Mutating a minibinder against the twitching motility protein PilT

The target was PilT from Bacillota, an ATPase that retracts type IV pili, and the sequence used may cover only one domain of it.

Target sequence: MNQLAELLTKAFHQNASDIHLTVGSVPIFRIDGRLVPYKSNVIQPEDTKEMARSIVSDKLWERLEQEREIDLSHGIAGVSRFRVNIFYQRNNLSLAIRVIPIAIPSLEELELPEVLKK

Starting design, a minibinder of 91 residues: HSEKEIFEEAKKELKKALKKYLSEEYSDDQIDFLAQEAIKGIFKLGKKGKSAKIMKKFMILFFKNNLDLDEETVEDMFDGVMEVMEELENQ

In silico complex, binder last:
Amino acid sequence: MNQLAELLTKAFHQNASDIHLTVGSVPIFRIDGRLVPYKSNVIQPEDTKEMARSIVSDKLWERLEQEREIDLSHGIAGVSRFRVNIFYQRNNLSLAIRVIPIAIPSLEELELPEVLKK
Amino acid sequence: HSEKEIFEEAKKELKKALKKYLSEEYSDDQIDFLAQEAIKGIFKLGKKGKSAKIMKKFMILFFKNNLDLDEETVEDMFDGVMEVMEELENQ
Repeated sequence: MNQLAELLTKAFHQNASDIHLTVGSVPIFRIDGRLVPYKSNVIQPEDTKEMARSIVSDKLWERLEQEREIDLSHGIAGVSRFRVNIFYQRNNLSLAIRVIPIAIPSLEELELPEVLKK
Repeated sequence: HSEKEIFEEAKKELKKALKKYLSEEYSDDQIDFLAQEAIKGIFKLGKKGKSAKIMKKFMILFFKNNLDLDEETVEDMFDGVMEVMEELENQ
């Protein structure tokens, strides 16, 4: 499991809604509406670059370099899915990540007549 | 064919179909995650003896809720997945 995947998995299990990764600070999780620092080393430029490279295709990387920002959807098997915004801030990459819950239809939903689901 | 082999082939078929509809802004890991969860749900319903009609409804709701894909698109994906599963079950 790579550096980004470990952070996202940890954030998910702490019930974070968002993860902020910016050079010069520790990772910040949003949990129950509060910003909570994750105890680790301070993020360096190579950290955000490596994390971005781990999920961004070469084509999207070219777009990131040209437009200074991209959005993508990412998933971790057995954990959750995420919406990832990657952007330059003072010539360093930052990642703003939102945890997106997976919606799995219940058996109850599946067996209800269509007219009653209203 | 073993259940594991049928699962993996069904997942592969669904991933192929999803790649036709999803932009490059969906990572391969996101597509893999969604395909895995969808096929897992189908197999769980099958183990409970539920009909193909219920399995189709599951897939329609799953992809509508998670990707906002329309029903016709999902029905086509479902039909392709079921065809692969049925073929392998008969071998």

The site ran from a helix bearing target K59 and R63, across strands that include S73, H74 and R81, to the loop at I102–P105 and the helical stretch at L107–E114. The binder met it with its second and third helices and nearby loops. Every complex was modeled, so all structures and binding outcomes here are predictions rather than measurements. Each design mutated the best design so far, initially the starting one, and was compared with it.

1. D29N+L67Y changed two binder residues: D29 in helix 2, which lay against target H74, and L67 in helix 3, which had no lasting target contact. Predicted binding was far weaker, and the pair was dropped. The model could not place the binder with confidence, leaving no contacts to interpret and no way to tell which mutation was responsible.

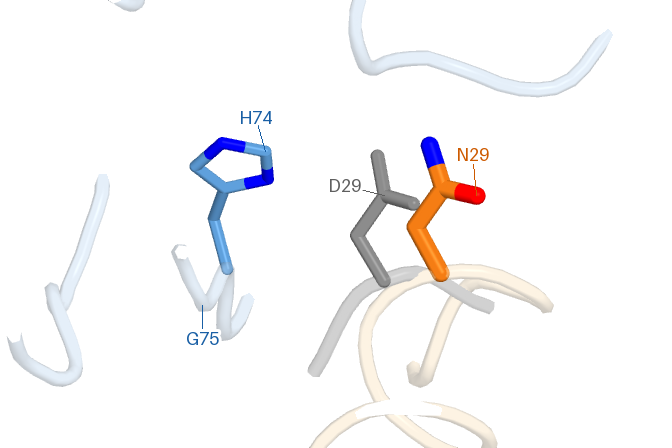
D29N beside target H74 and G75, with the old side chain in gray, the new one in orange and target residues in blue. In every panel, a dashed line is a polar contact in that particular model; the discussion ignores those that don't recur across predictions.

2. F62W enlarged a helix 3 ring that rested on target I102 and P105. Computed binding went down sharply, and F62 stayed. No reliable complex emerged, but the larger indole may not fit the space that a phenyl ring filled.

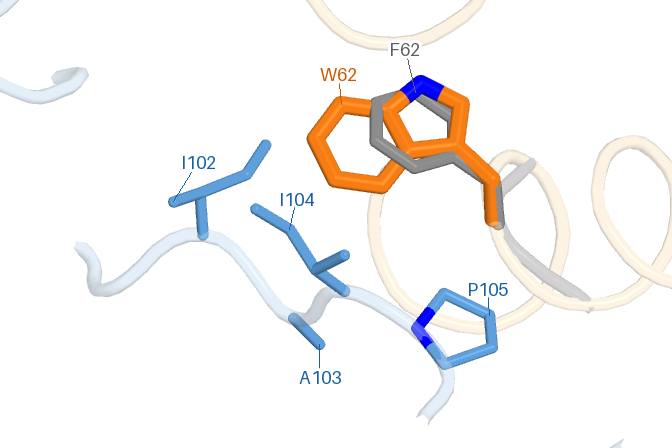
F62W, overlaid on the earlier pose, with target I102, A103, I104 and P105.

3. K50R+N65S altered the binder's loop residue K50, which leaned on target L107 and formed a salt bridge with E111, and helix 3 residue N65, which grazed target A103. The design ranked about the same and was not kept. R50 preserved the salt bridge but not the packing, and S65 still grazed A103. Elsewhere, binder S27 lost its hydrogen bond to target H74, and binder K57 its salt bridge to target E114, suggesting some tolerance in these polar contacts.

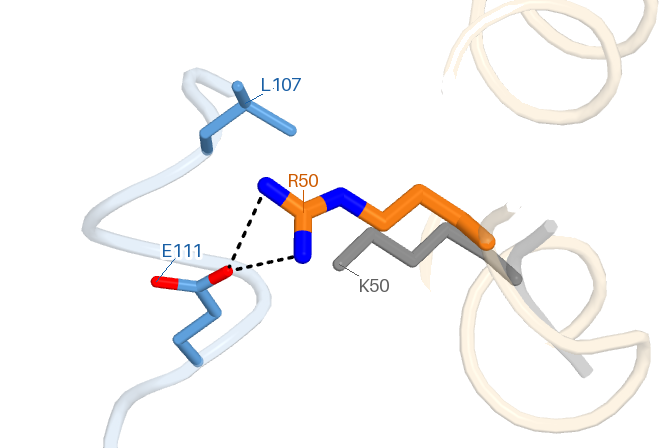
K50R with target L107 and E111.

4. K48R replaced a helix 2 lysine that only brushed target L107. Predicted binding was essentially unchanged, so it was not adopted. Arginine brushed L107 too, and exchanging long cations at the rim apparently offered the target nothing new.

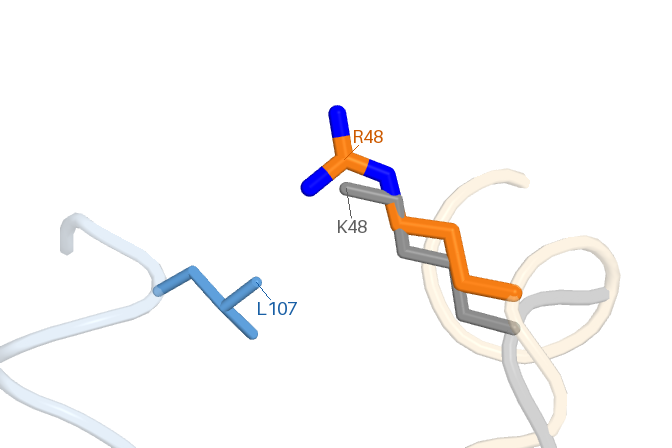
K48R with target L107.

5. Q30M+K48M put two methionines into helix 2. Binder Q30 had packed against target S73, H74 and R81 and hydrogen-bonded to the G75 backbone, while binder K48 just reached target L107. The pair was predicted to improve binding greatly and became the best design so far. M30 kept the packing without the hydrogen bond, M48 remained marginal, and binder E24 gained a hydrogen bond to target S57. Methionine is cheaper to bury than glutamine or lysine, which may explain the gain. Position 30 had the closer contact, but neither mutation was tried alone.

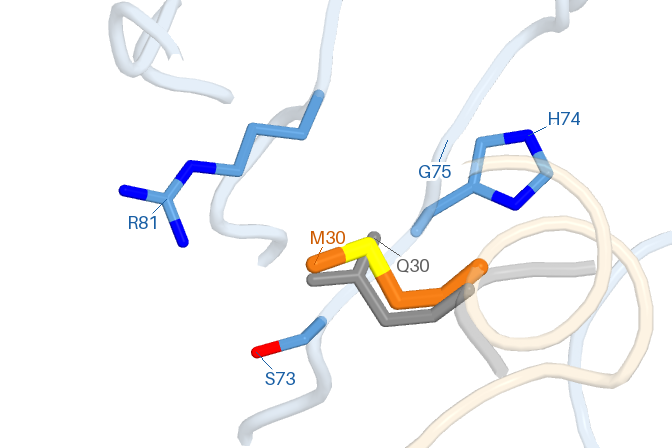
Q30M with target S73, H74, G75 and R81.

6. F58I changed a helix 3 residue that sat on target I104, P105 and L110. The design was far inferior by the score and was discarded. Its pose was too uncertain to read. Isoleucine is also hydrophobic, but its shorter, branched side chain probably cannot cover this patch as a flat ring does.

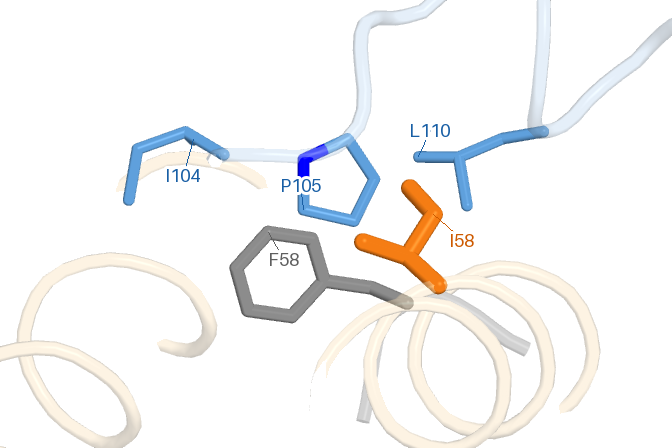
F58I, overlaid on the earlier pose, with target I104, P105 and L110.

7. F33D placed an acid in helix 2 where the ring had contacted target G75, I76, S80, R81 and I102. Predicted binding was much weaker, and F33 was retained. D33 packed only on R81 and formed a salt bridge with it, while binder E24 lost its contacts with target S57 and K59, and binder S27 its hydrogen bond to target H74. An ion pair seems a poor substitute for broad nonpolar packing here.

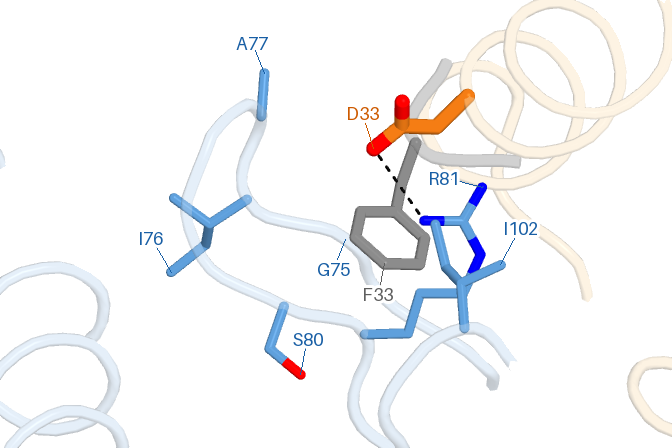
F33D with target G75, I76, A77, S80, R81 and I102.

8. F43M mutated a helix 2 residue with no consistent target contact. Computed binding held about level, and the mutation was left behind. M43 also stayed clear of the target, so this hydrophobic swap presumably mattered little to the interface.

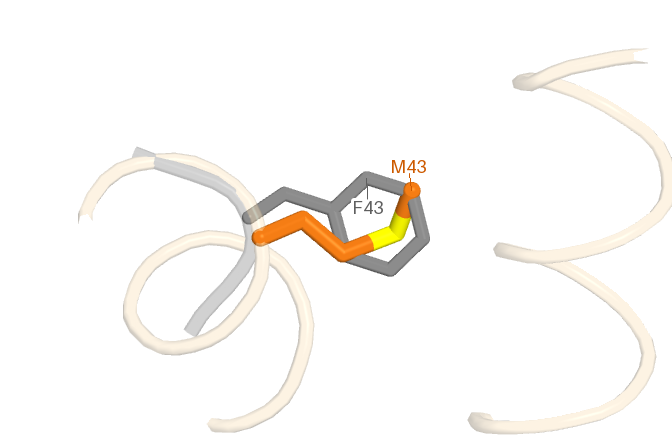
F43M, with no target residue near enough to be drawn.

9. L45R introduced a charge at a helix 2 leucine that packed against target L110. It was predicted to impair binding and was rejected. R45 merely skimmed target P105, L107 and L110. These nonpolar residues offer no partner for a guanidinium group, so a useful hydrophobic contact was probably lost without compensation.

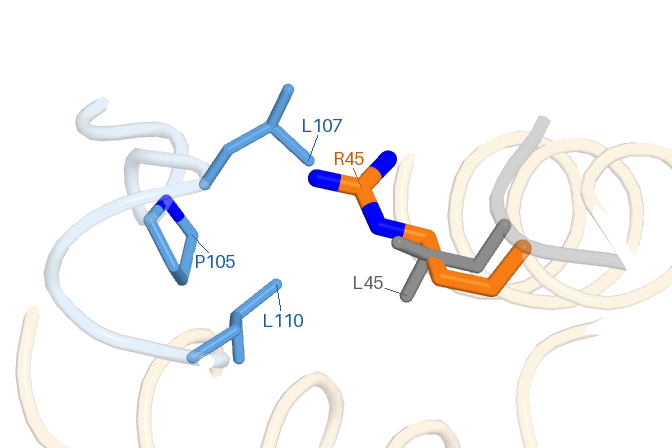
L45R with target P105, L107 and L110.

10. E24F+N66Y replaced two polar binder residues with aromatics. E24, in a loop, hydrogen-bonded to target S57 and lay against K59. N66, in helix 3, hydrogen-bonded to target R81 and the A103 backbone, and packed on both residues and I102. The design ranked far worse and was set aside, with no dependable pose. Tyrosine could hardly reproduce the compact hydrogen bonding of N66, though E24F may have contributed as well.

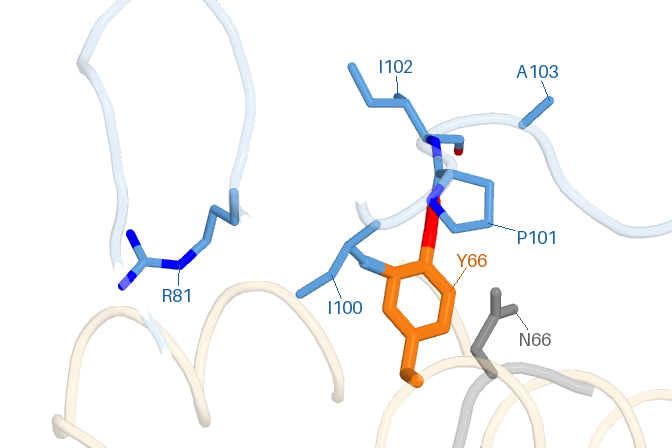
N66Y with target R81, I100, P101, I102 and A103.

11. K19R changed a helix 1 lysine that made no steady contact with the target. Computed binding went up, and this became the best design so far. R19 made no steady contact either, so the contacts do not explain the gain.

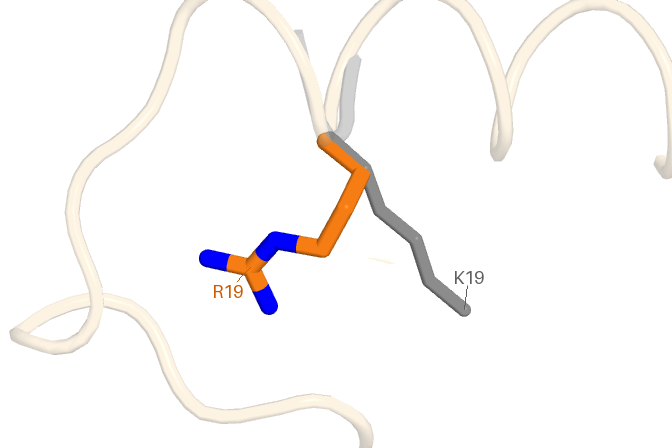
K19R, with no target residue near enough to be drawn.

12. E37Q+F58I neutralized a helix 2 glutamate that lightly touched target G78 and I104, and again replaced the binder ring on target I104, P105 and L110. Predicted binding was far weaker, and neither mutation was kept. No trustworthy pose was found. F58I had done similar damage alone, so it probably sufficed here. E37Q did not rescue it, and its own effect remained unknown.

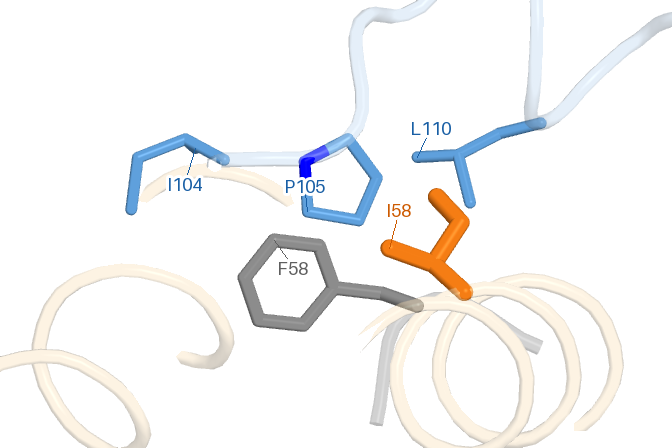
F58I, overlaid on the earlier pose, with target I104, P105 and L110.

13. F62A cut back the helix 3 ring, which by then packed on target I102, I104 and P105. Computed binding fell steeply, and F62 again stayed. A62 scarcely reached P105. Binder N66 lost its backbone hydrogen bond to target R81 and its packing on I102 and A103, and a new contact between binder L61 and target E109 did not compensate. With both larger and smaller replacements ranking far worse, phenylalanine appears well sized for this spot and may also help seat N66.

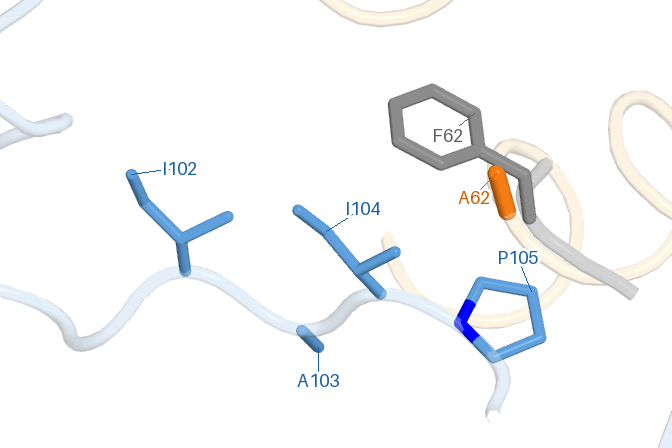
F62A with target I102, A103, I104 and P105.

14. D29G removed the helix 2 side chain that lay against target H74. The design was superior by the score and became the best design so far. G29 only grazed target H74, G75 and I76, but other binder residues gained packing: S27 on target H74, and F33 and Q36 on target A77. Removing the side chain probably let the helix settle closer to the strand.

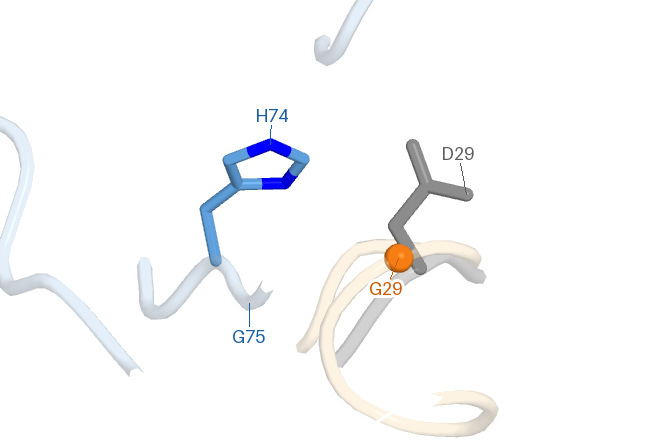
D29G with target H74 and G75.

15. L61E put an acid at a helix 3 position resting on target P105. Predicted binding hardly moved, and L61 was kept. E61 still packed on P105 and added a salt bridge to target K117, while binder M48 lost the packing it had by then made on target L107. The gain and loss may have canceled, and exposed salt bridges often contribute little.

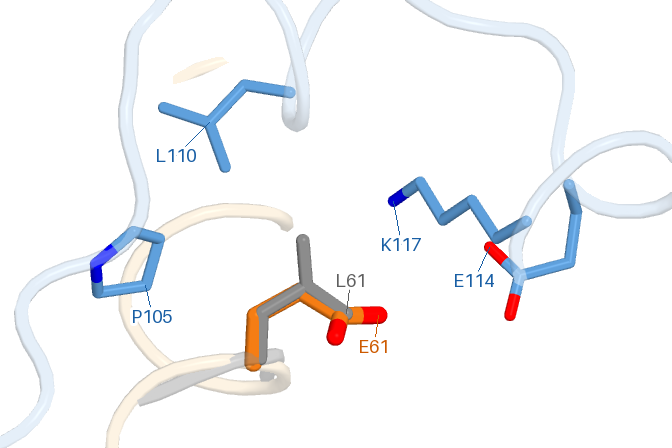
L61E with target P105, L110, E114 and K117.

16. G29Y added a large ring where the binder's glycine had lightly touched target H74, G75 and I76. The design ranked worse, so glycine remained. Y29 packed on target I55 and H74, but the contacts that binder S27, F33 and Q36 had gained with D29G disappeared. This supports the idea that a side chain here, whether aspartate or tyrosine, holds the helix away from the target.

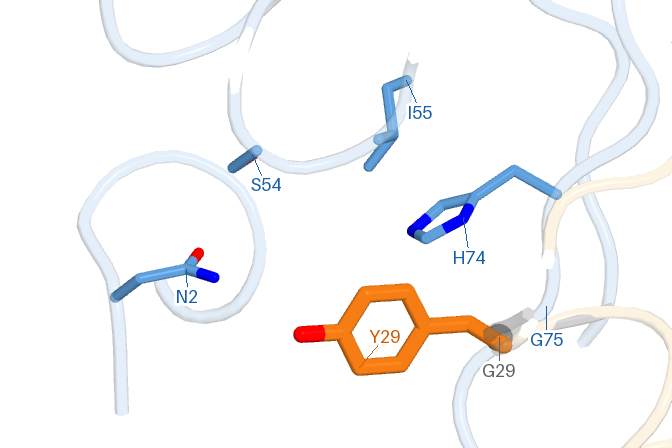
G29Y with target N2, S54, I55, H74 and G75.

17. Q36N shortened a helix 2 amide that packed against target A77. The design was about equal by the score and was not carried forward. N36 kept the contact, suggesting that either length was adequate.

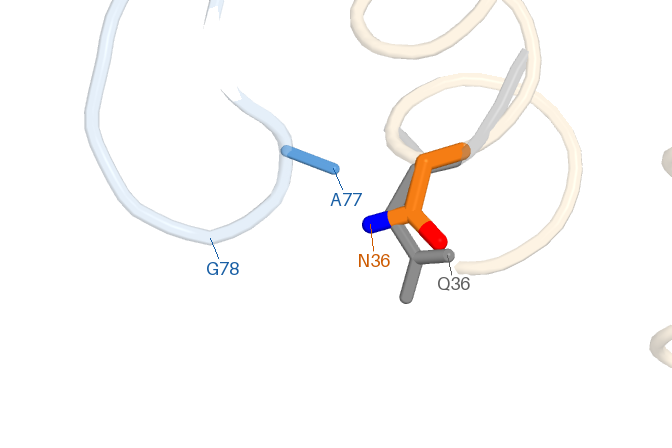
Q36N with target A77 and G78.

The best design overall was design 14, which carried K19R+D29G+Q30M+K48M. Its predicted binding was far stronger than that of the starting design, and its interface was modeled with confidence.

Final sequence: HSEKEIFEEAKKELKKALRKYLSEEYSDGMIDFLAQEAIKGIFKLGKMGKSAKIMKKFMILFFKNNLDLDEETVEDMFDGVMEVMEELENQ

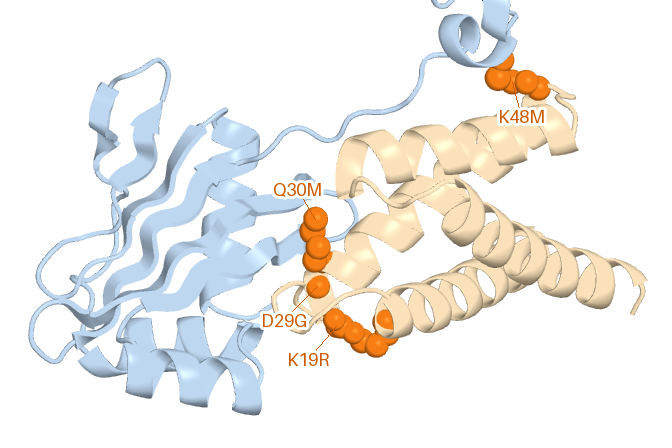
The final complex, with the target in pale blue, the binder in pale orange and the side chains that differ from the start as orange spheres.

Against PilT, the predictions favored phenylalanine at three binder positions: F33 over target G75–A77, S80, R81 and I102; F58 on target P105 and L110; and F62 on target I102, I104 and P105. They also favored a nonpolar residue at binder position 45, facing target L110. Along the strand at target H74, they preferred glycine at binder position 29, next to a methionine at 30 that was only tested together with M48. Binder R19 was favored for no reason visible in the contacts.

The final model also held polar contacts worth preserving, although their individual value was not isolated. Binder E25 and S27 hydrogen-bonded to the backbone of target S73, and binder N66 to target R81 and A103. Binder E25, K50 and K57 formed salt bridges with target R63, E111 and E114, respectively. Binder positions 36, 43 and 61 tolerated the replacements tried.

The predictions argued against resizing the phenylalanines at 58 and 62, placing a charge at 33 or 45, and adding bulk at 29. New salt bridges brought no predicted gain, so close nonpolar fit appeared to be the first thing to protect.